# Fitting a Minibinder to a YqcC Family Protein

A tryptophan sits among the hydrophobic side chains of this site on a YqcC family protein from Gammaproteobacteria, with acidic residues nearby. A 65-residue minibinder meets it mainly through helix 3, with support from helix 2.

Target: MTSTTPDRLYIAIAAELLDIRAEMSALQLWQSEAPCEEALASHAPFCVDTLEFTQWVQFVFLVRMHKVIEQRQPLPQSCDIAPMAEEYFKQHGGAGNALINSLRRVDDLISGRADAALKRAPLSS

Starting binder: SLKAVYKMAKEFAETIPPKFRKEFEEAFERFLERAEGSGLLETKMRLFMGRFKFYMAWKEAEENQ

The two are predicted to dock like this:
């Protein structure tokens, strides 16, 4: 039994998640200390009420995506994280383009817009 | 402004499936308790709504297993 198409998609997403971590580290947005236990134990789903955007990416989004990939669980049918990153960097200043582009590629992969994104740069040529 | 954020929440709640509305309203109240009075409230609200959208997509994927 083999599932080559799903494995290729999971592998592509996993590579982007590693890039996202590296890019967050380069921007000094990757924190070494976890949020407090109260914030992580929020009664609201996915800690949407207690975590700032970059904490949410690090401690909710990436954690959950790695788990889905390891266990070959179903992916969400849509994902729009990159627009959130665009909004964040607009208000907080800084050159977040690499992170935004990696998040956009994950959005495209999850949302089924991915055939060109798997092997090609989406930018101008 | 706080008034704009309440309008955003009302409009967003009207666009999501009814099964998520109670969860959204409860999460929104908790979000406001933490974010009210801070700078960038409308930006934080947009980011809050975006993350809740991801949660809903995640839950629907779980239900379709």
């Amino acid at each position: 039994m083999t599932s080559t198409t799903p494995d290729r998609l999971y592998i592509a997403i996993a590579a982007e998640l590693l890039d996202i971590r590296a890019e967050m580290s380069a921007l000094q947005l990757w924190q070494s200390e976890a949020p407090c236990e109260e914030a992580l134990a929020s009664h609201a789903p996915f800690c949407v009420d207690t975590l700032e955007f970059t904490q949410w990416v690090q401690f909710v989004f990436l954690v959950r995506m790695h788990k889905v990939i390891e266990q070959r669980q179903p992916l969400p049918q849509s994902c729009d994280i990159a627009p959130m990153a665009e909004e964040y960097f607009k208000q907080h200043g800084g050159a977040g383009n690499a992170l935004i582009n990696s998040l956009r590629r994950v959005d495209d992969l999850i949302s089924g817009r991915a055939d060109a994104a798997l092997k090609r740069a989406p930018l101008s040529s | 402004s706080l008034k704009a954020v309440y309008k955003m929440a009302k409009e967003f709640a009207e666009t999501i499936p009814p099964k998520f509305r109670k969860e959204f309203e409860e999460a929104f109240e908790r979000f406001l308790e933490r974010a009210e009075g801070s700078g960038l409230l409308e930006t934080k609200m947009r980011l809050f709504m975006g993350r809740f959208k991801f949660y809903m997509a995640w839950k629907e994927a779980e239900e379709n297993q």

Every structure and outcome here is a computational prediction, not a measurement. Residues belong to the binder unless labelled as the target's, and each design is compared with the current lead, initially the starting binder.

## The middle of helix 3

Q: G50 only grazes target M84. Does the G50M design lose affinity?

A: Yes, predicted affinity falls sharply. Methionine rests against target P83 and M84, but may need more room than this spot offers.

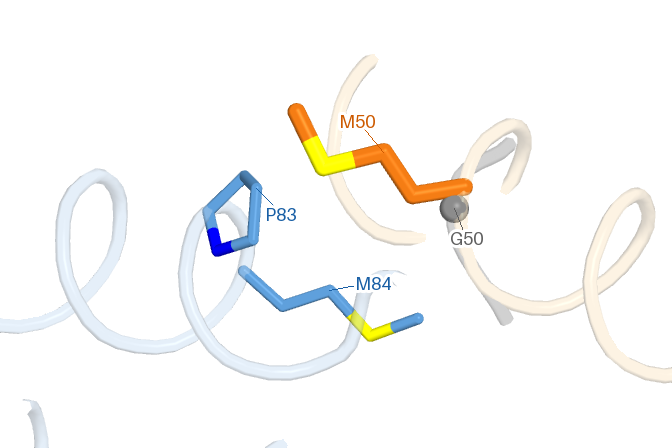
G50M beside target P83 and M84, with the old residue gray, the new one orange and the target's residues blue. Only one of the repeated predictions is pictured each time, with dashes for its possible hydrogen bonds; the text counts only contacts that most of the models share.

Q: L47 contacts target F53, M84 and E87. R51 lies against target V48, W56 and M84 and hydrogen-bonds to the backbone of target L51. How does binding shift with L47K, G50E and R51Y?

A: It is predicted to shift far downward. No reliable pose emerges, so contacts cannot explain the loss.

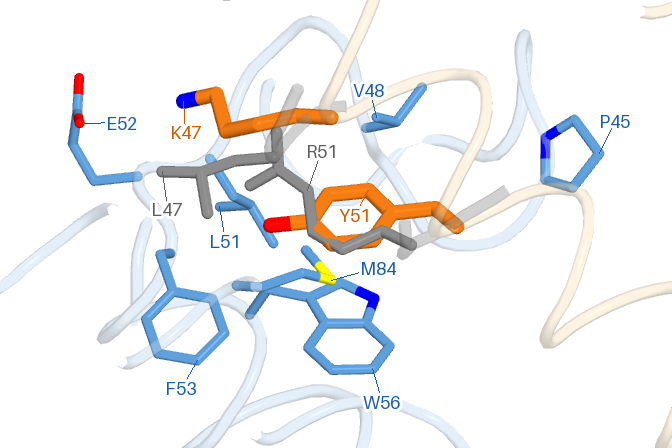
R51Y and L47K near target V48, F53, W56 and M84.

Q: K44 brushes target E52, and Q65 touches target P74. Is binding impaired by K44D, R51E and Q65Y?

A: Yes, modelled binding suffers. D44 grazes target Q91, Y65 adds target Q73, and E51 keeps its packing but loses the backbone hydrogen bond. An acid may sit poorly among those hydrophobic neighbours.

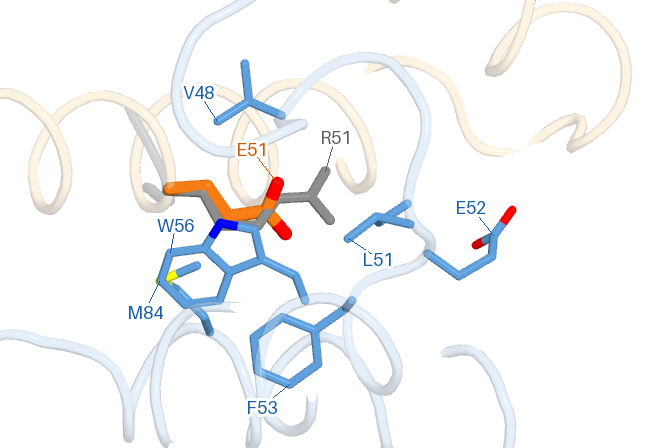
R51E near target V48, L51, W56 and M84.

Q: F31 contacts target D49, while A61 skims target P74, L75 and P76. Do F31M, R51I and A61G enhance binding?

A: No, predicted binding is essentially unaltered, and the edits are not kept. M31 still meets target D49, and I51 packs without the hydrogen bond. New links may compensate: a salt bridge from K44 to target E52, and a backbone hydrogen bond from A57 to target Q77.

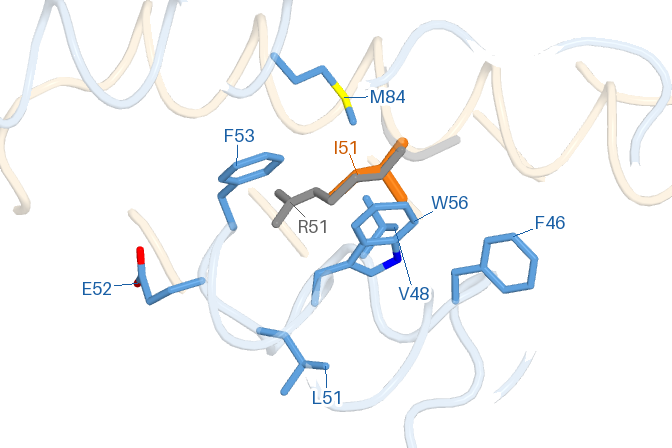
R51I near target V48, W56 and M84.

## The acidic rim

Q: R30, on helix 2, touches target H43 and forms a salt bridge with target D49. Do R30N, A61L and Q65T make the binder bind better?

A: No, it is expected to bind worse. N30 hydrogen-bonds to target D49, L61 presses on target P74 through P76, and T65 hardly reaches target P74. The lost charge pair or the added bulk could be responsible.

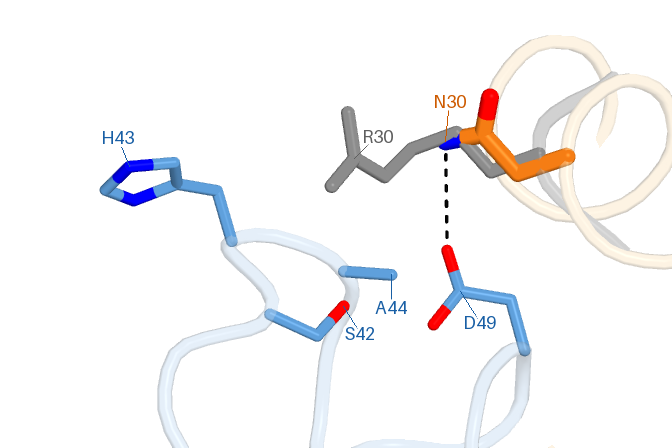
R30N near target H43 and D49.

Q: A27 lightly touches target A44, P45, V48 and D49, while R46 pairs with target E87. With A27S, R46I and L47E, does the binder hold on as well as before?

A: No, its modelled grip is much weaker. S27 changes little, but I46 loses the salt bridge and E47 only grazes target F53, M84 and Y88. Removing a positive charge and adding a negative one near target E87 is probably costly.

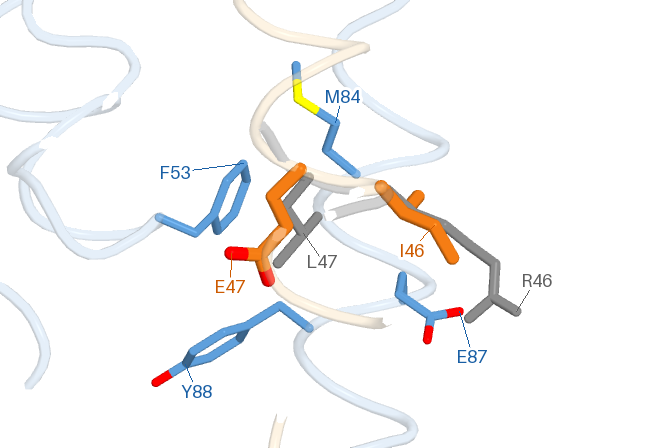
L47E and R46I near target F53, M84, E87 and Y88.

## The hydrophobic face and its borders

Q: W58 lies against target F46, R64, V68 and P76. Does W58E cost affinity?

A: Yes, predicted affinity drops. E58 and E62 both form salt bridges with target R64, but position 58 loses target V68 and P76. Charge pairing apparently cannot replace that hydrophobic cover.

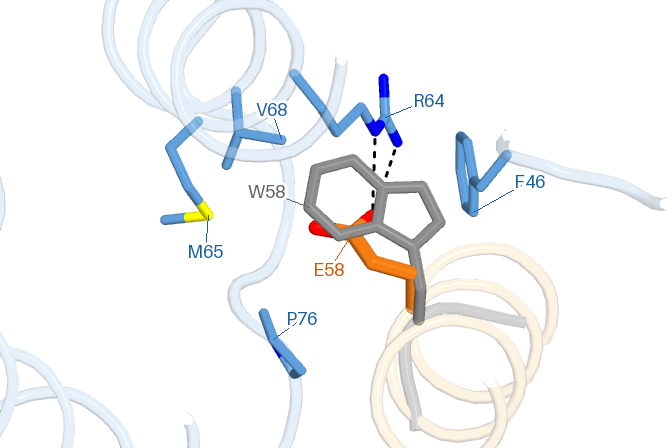
W58E near target F46, R64, V68 and P76.

Q: M45 has no steady target contact, whereas L47 and W58 cover hydrophobic patches. Which way, if any, does binding move with M45V, L47I and W58M?

A: Computed binding moves upward, and this design becomes the current lead. I47 adds target Y88, M58 retains target F46 and P76, and V45 stays off the interface. Branched isoleucine may fit better, though no edit is isolated here.

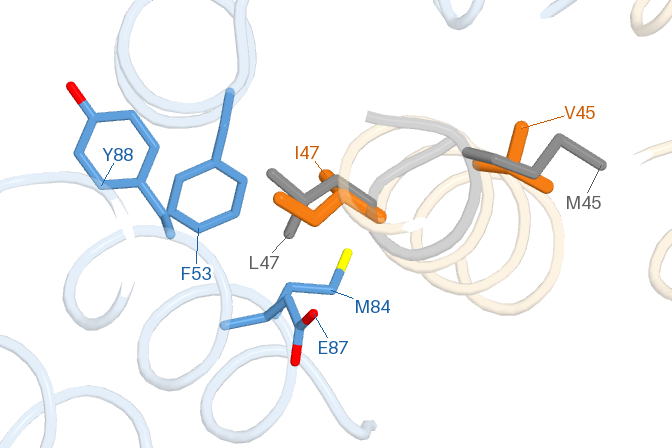
L47I and M45V, shown with target F53, M84, E87 and Y88.

Q: Loop residue L40 meets target Q91, F52 rests on target P45, and Q65 now just brushes target P74. Do L40H, F52L and Q65F impair binding?

A: Yes, in the prediction they do. H40 hydrogen-bonds to target Q91, L52 adds target V48, and F65 lies against target Q73 and P74. These gains leave the decline unexplained.

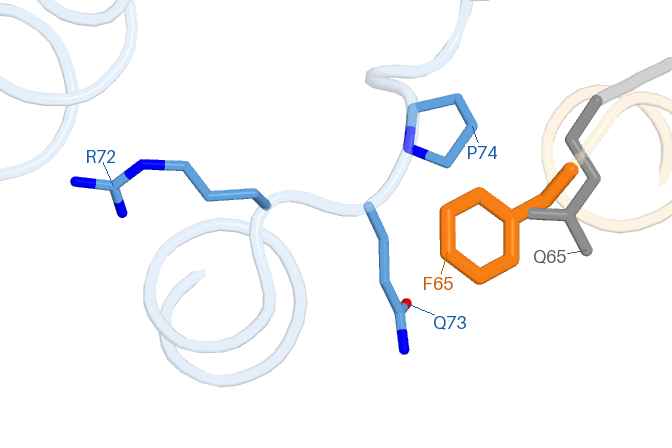
Q65F near target R72, Q73 and P74.

## Along the target's proline-bearing loops

Q: F48 contacts target V48, and Y55 covers target P45 and F46. Is binding enhanced by F48L, Y55H and A61L?

A: No, predicted binding is greatly reduced. L48 and H55 keep the same partners, L61 presses on target P74 through P76, and F54 loses target C79. Crowding at 61 or thinner aromatic packing could explain it.

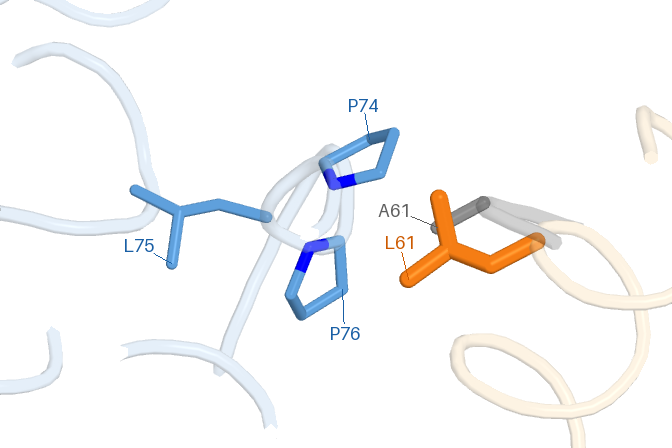
A61L beside target P74, L75 and P76.

Q: A61 lies at the edge of contact with that same target loop. Does A61F alone improve binding?

A: No, modelled binding is far worse. Phenylalanine settles only against target P74, suggesting that the gap cannot accommodate a ring.

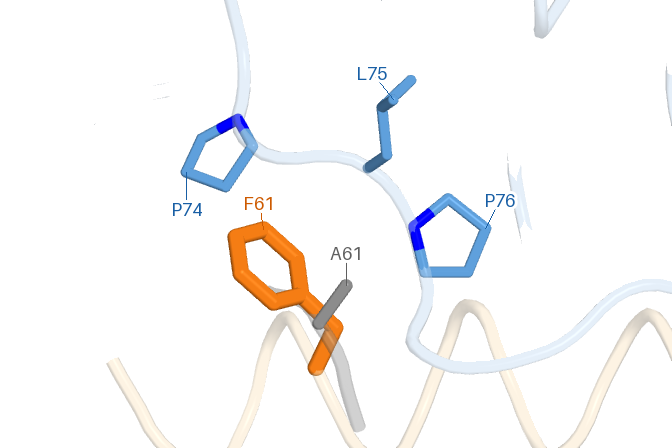
A61F beside target P74, L75 and P76.

## Around target W56

Q: In the current lead, R51 hydrogen-bonds to the backbone of target V48 and L51 and rests against target V48, W56 and M84. Does the R51K design hold on as well?

A: Yes, and it is predicted to hold on better, so R51K joins the current lead. Lysine keeps the same contacts, which therefore do not explain the gain. Its slimmer tip may fit more comfortably.

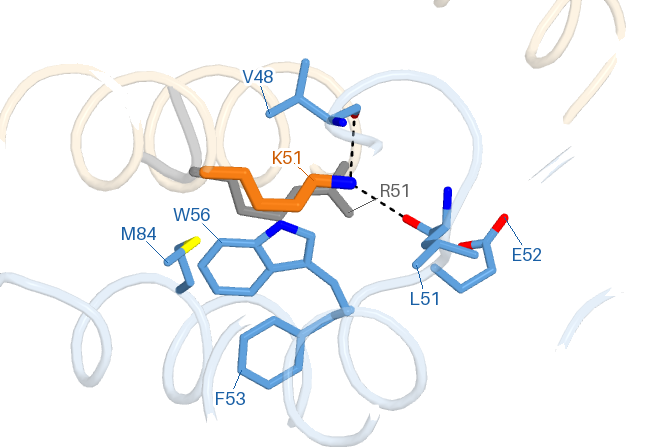
R51K near target V48, L51, W56 and M84.

Q: F54 nestles among target F46, W56, F61, M65, C79 and I81. R30 touches target H43 and D49, and Q65 meets target P74. Is affinity lost with R30Y, F54A and Q65R?

A: Yes, the predicted loss is large. A54 reaches only target W56, Y30 loses target H43, and R65 adds target Q73. An emptied hydrophobic pocket is a plausible cause, though the other edits may contribute.

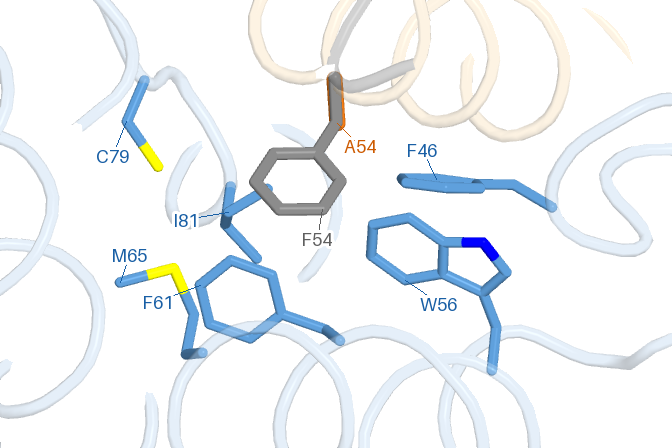
F54A among target F46, W56, F61, M65, C79 and I81.

## The flanks of the interface

Q: M58 contacts target F46, V68 and P76. How does binding shift when M58W restores tryptophan?

A: Computed binding hardly shifts, and methionine stays. W58 meets target F46, R64 and V68, so either hydrophobic side chain seems adequate. This hints that the earlier gain came from L47I or M45V.

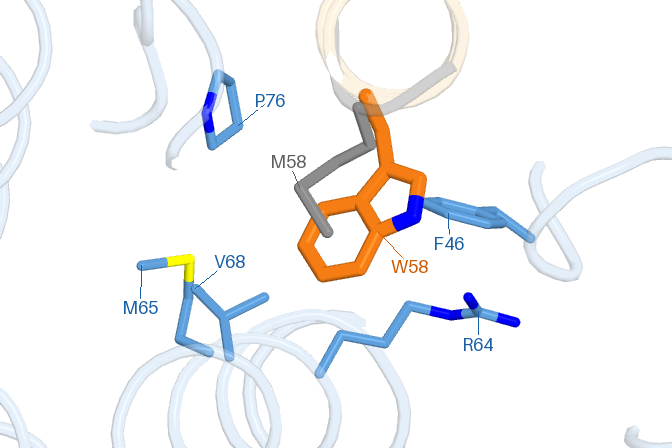
M58W near target F46, R64, V68 and P76.

Q: T43, early in helix 3, hydrogen-bonds to target E87 and touches target Q91. Is binding impaired by T43S?

A: No, predicted binding is preserved, though the edit is not kept. Serine loses target Q91 but retains the hydrogen bond, suggesting that threonine's methyl group matters little.

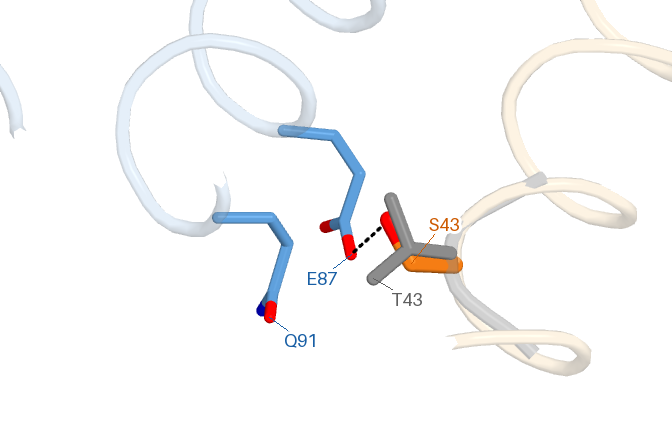
T43S near target E87 and Q91.

Q: A61 still only skims target P74 through P76. Does A61W enhance binding?

A: No, it sharply reduces modelled binding. Tryptophan contacts target Q73, P74 and P76 and even hydrogen-bonds to the backbone of target P74. However, L40 loses target Q91 and Q65 loses target P74, as though the bulk displaces the binder.

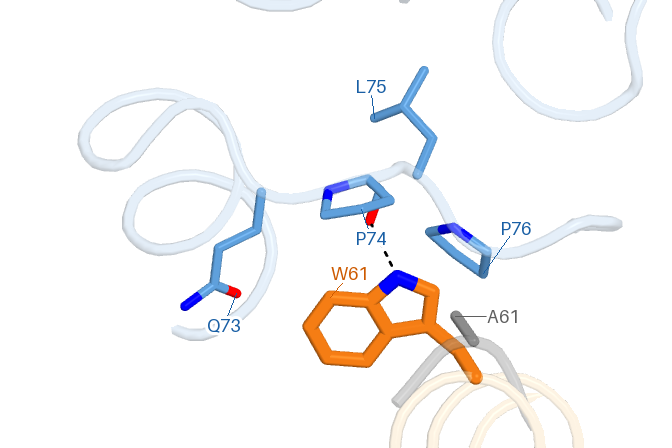
A61W beside target Q73, P74, L75 and P76.

Q: F31 leans on target D49 from helix 2. Does F31P make for better binding?

A: No, binding is expected to be much worse. P31 still touches target D49, but R30 loses target H43. Proline lacks the backbone hydrogen that a helix relies on, so it probably distorts helix 2.

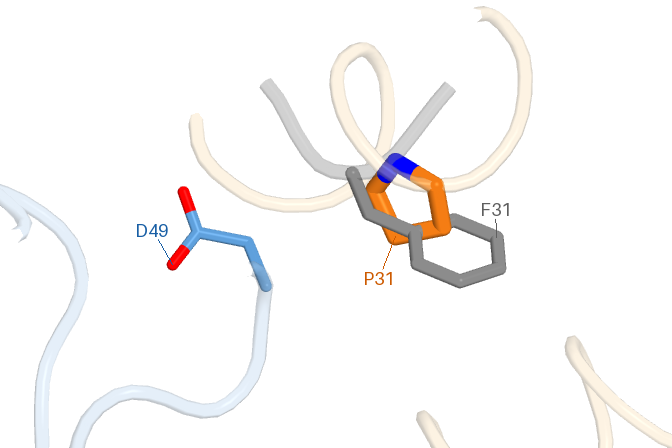
F31P beside target D49.

Q: T43 remains in contact with target E87 and Q91. Does the T43N design hold on as well as before?

A: Yes, about as well in the prediction, and threonine stays. Asparagine also hydrogen-bonds to target E87 and touches target Q91, so several small polar residues appear to serve.

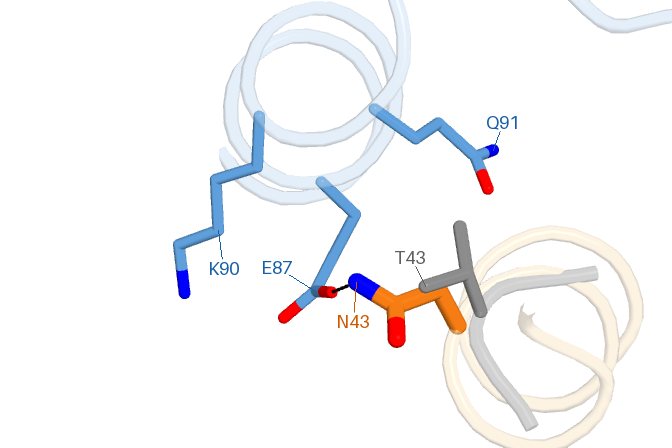
T43N near target E87, K90 and Q91.

## The whole interface

The best design carries M45V, L47I, R51K and W58M, and is predicted to bind far better than the starting binder.

Final binder: SLKAVYKMAKEFAETIPPKFRKEFEEAFERFLERAEGSGLLETKVRIFMGKFKFYMAMKEAEENQ

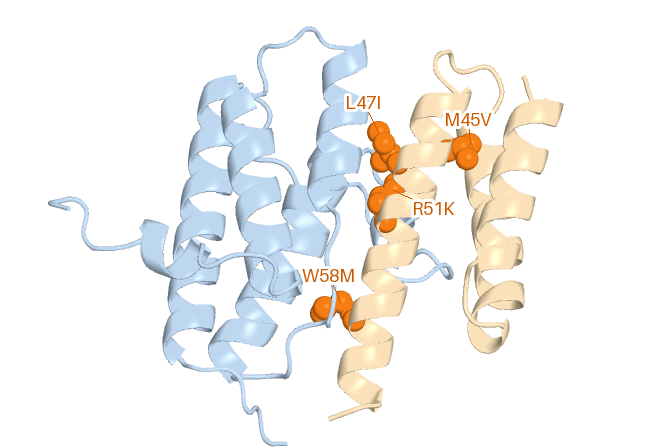
The final complex, with the target pale blue, the binder pale orange and side chains that differ from the start as orange spheres.

The predictions favor a hydrophobic face on helix 3: isoleucine at 47 against target F53, M84 and Y88, phenylalanine at 54 in the pocket by target W56, and methionine or tryptophan at 58. At 51 they prefer lysine, which combines packing with hydrogen bonds to the target backbone. Aromatic F48, F52 and Y55 complete this face, though the evidence for them, as for 47 and 54, comes from combined edits.

Around the rim, they favor a small hydrogen-bond donor at 43 and, more tentatively, arginines at 30 and 46 facing target D49 and E87. They favor keeping 50 and 61 small, and avoiding acids at 47, 51 and 58 and proline within helix 2. Where the two proteins already lie close, extra bulk can add contacts and still weaken predicted binding.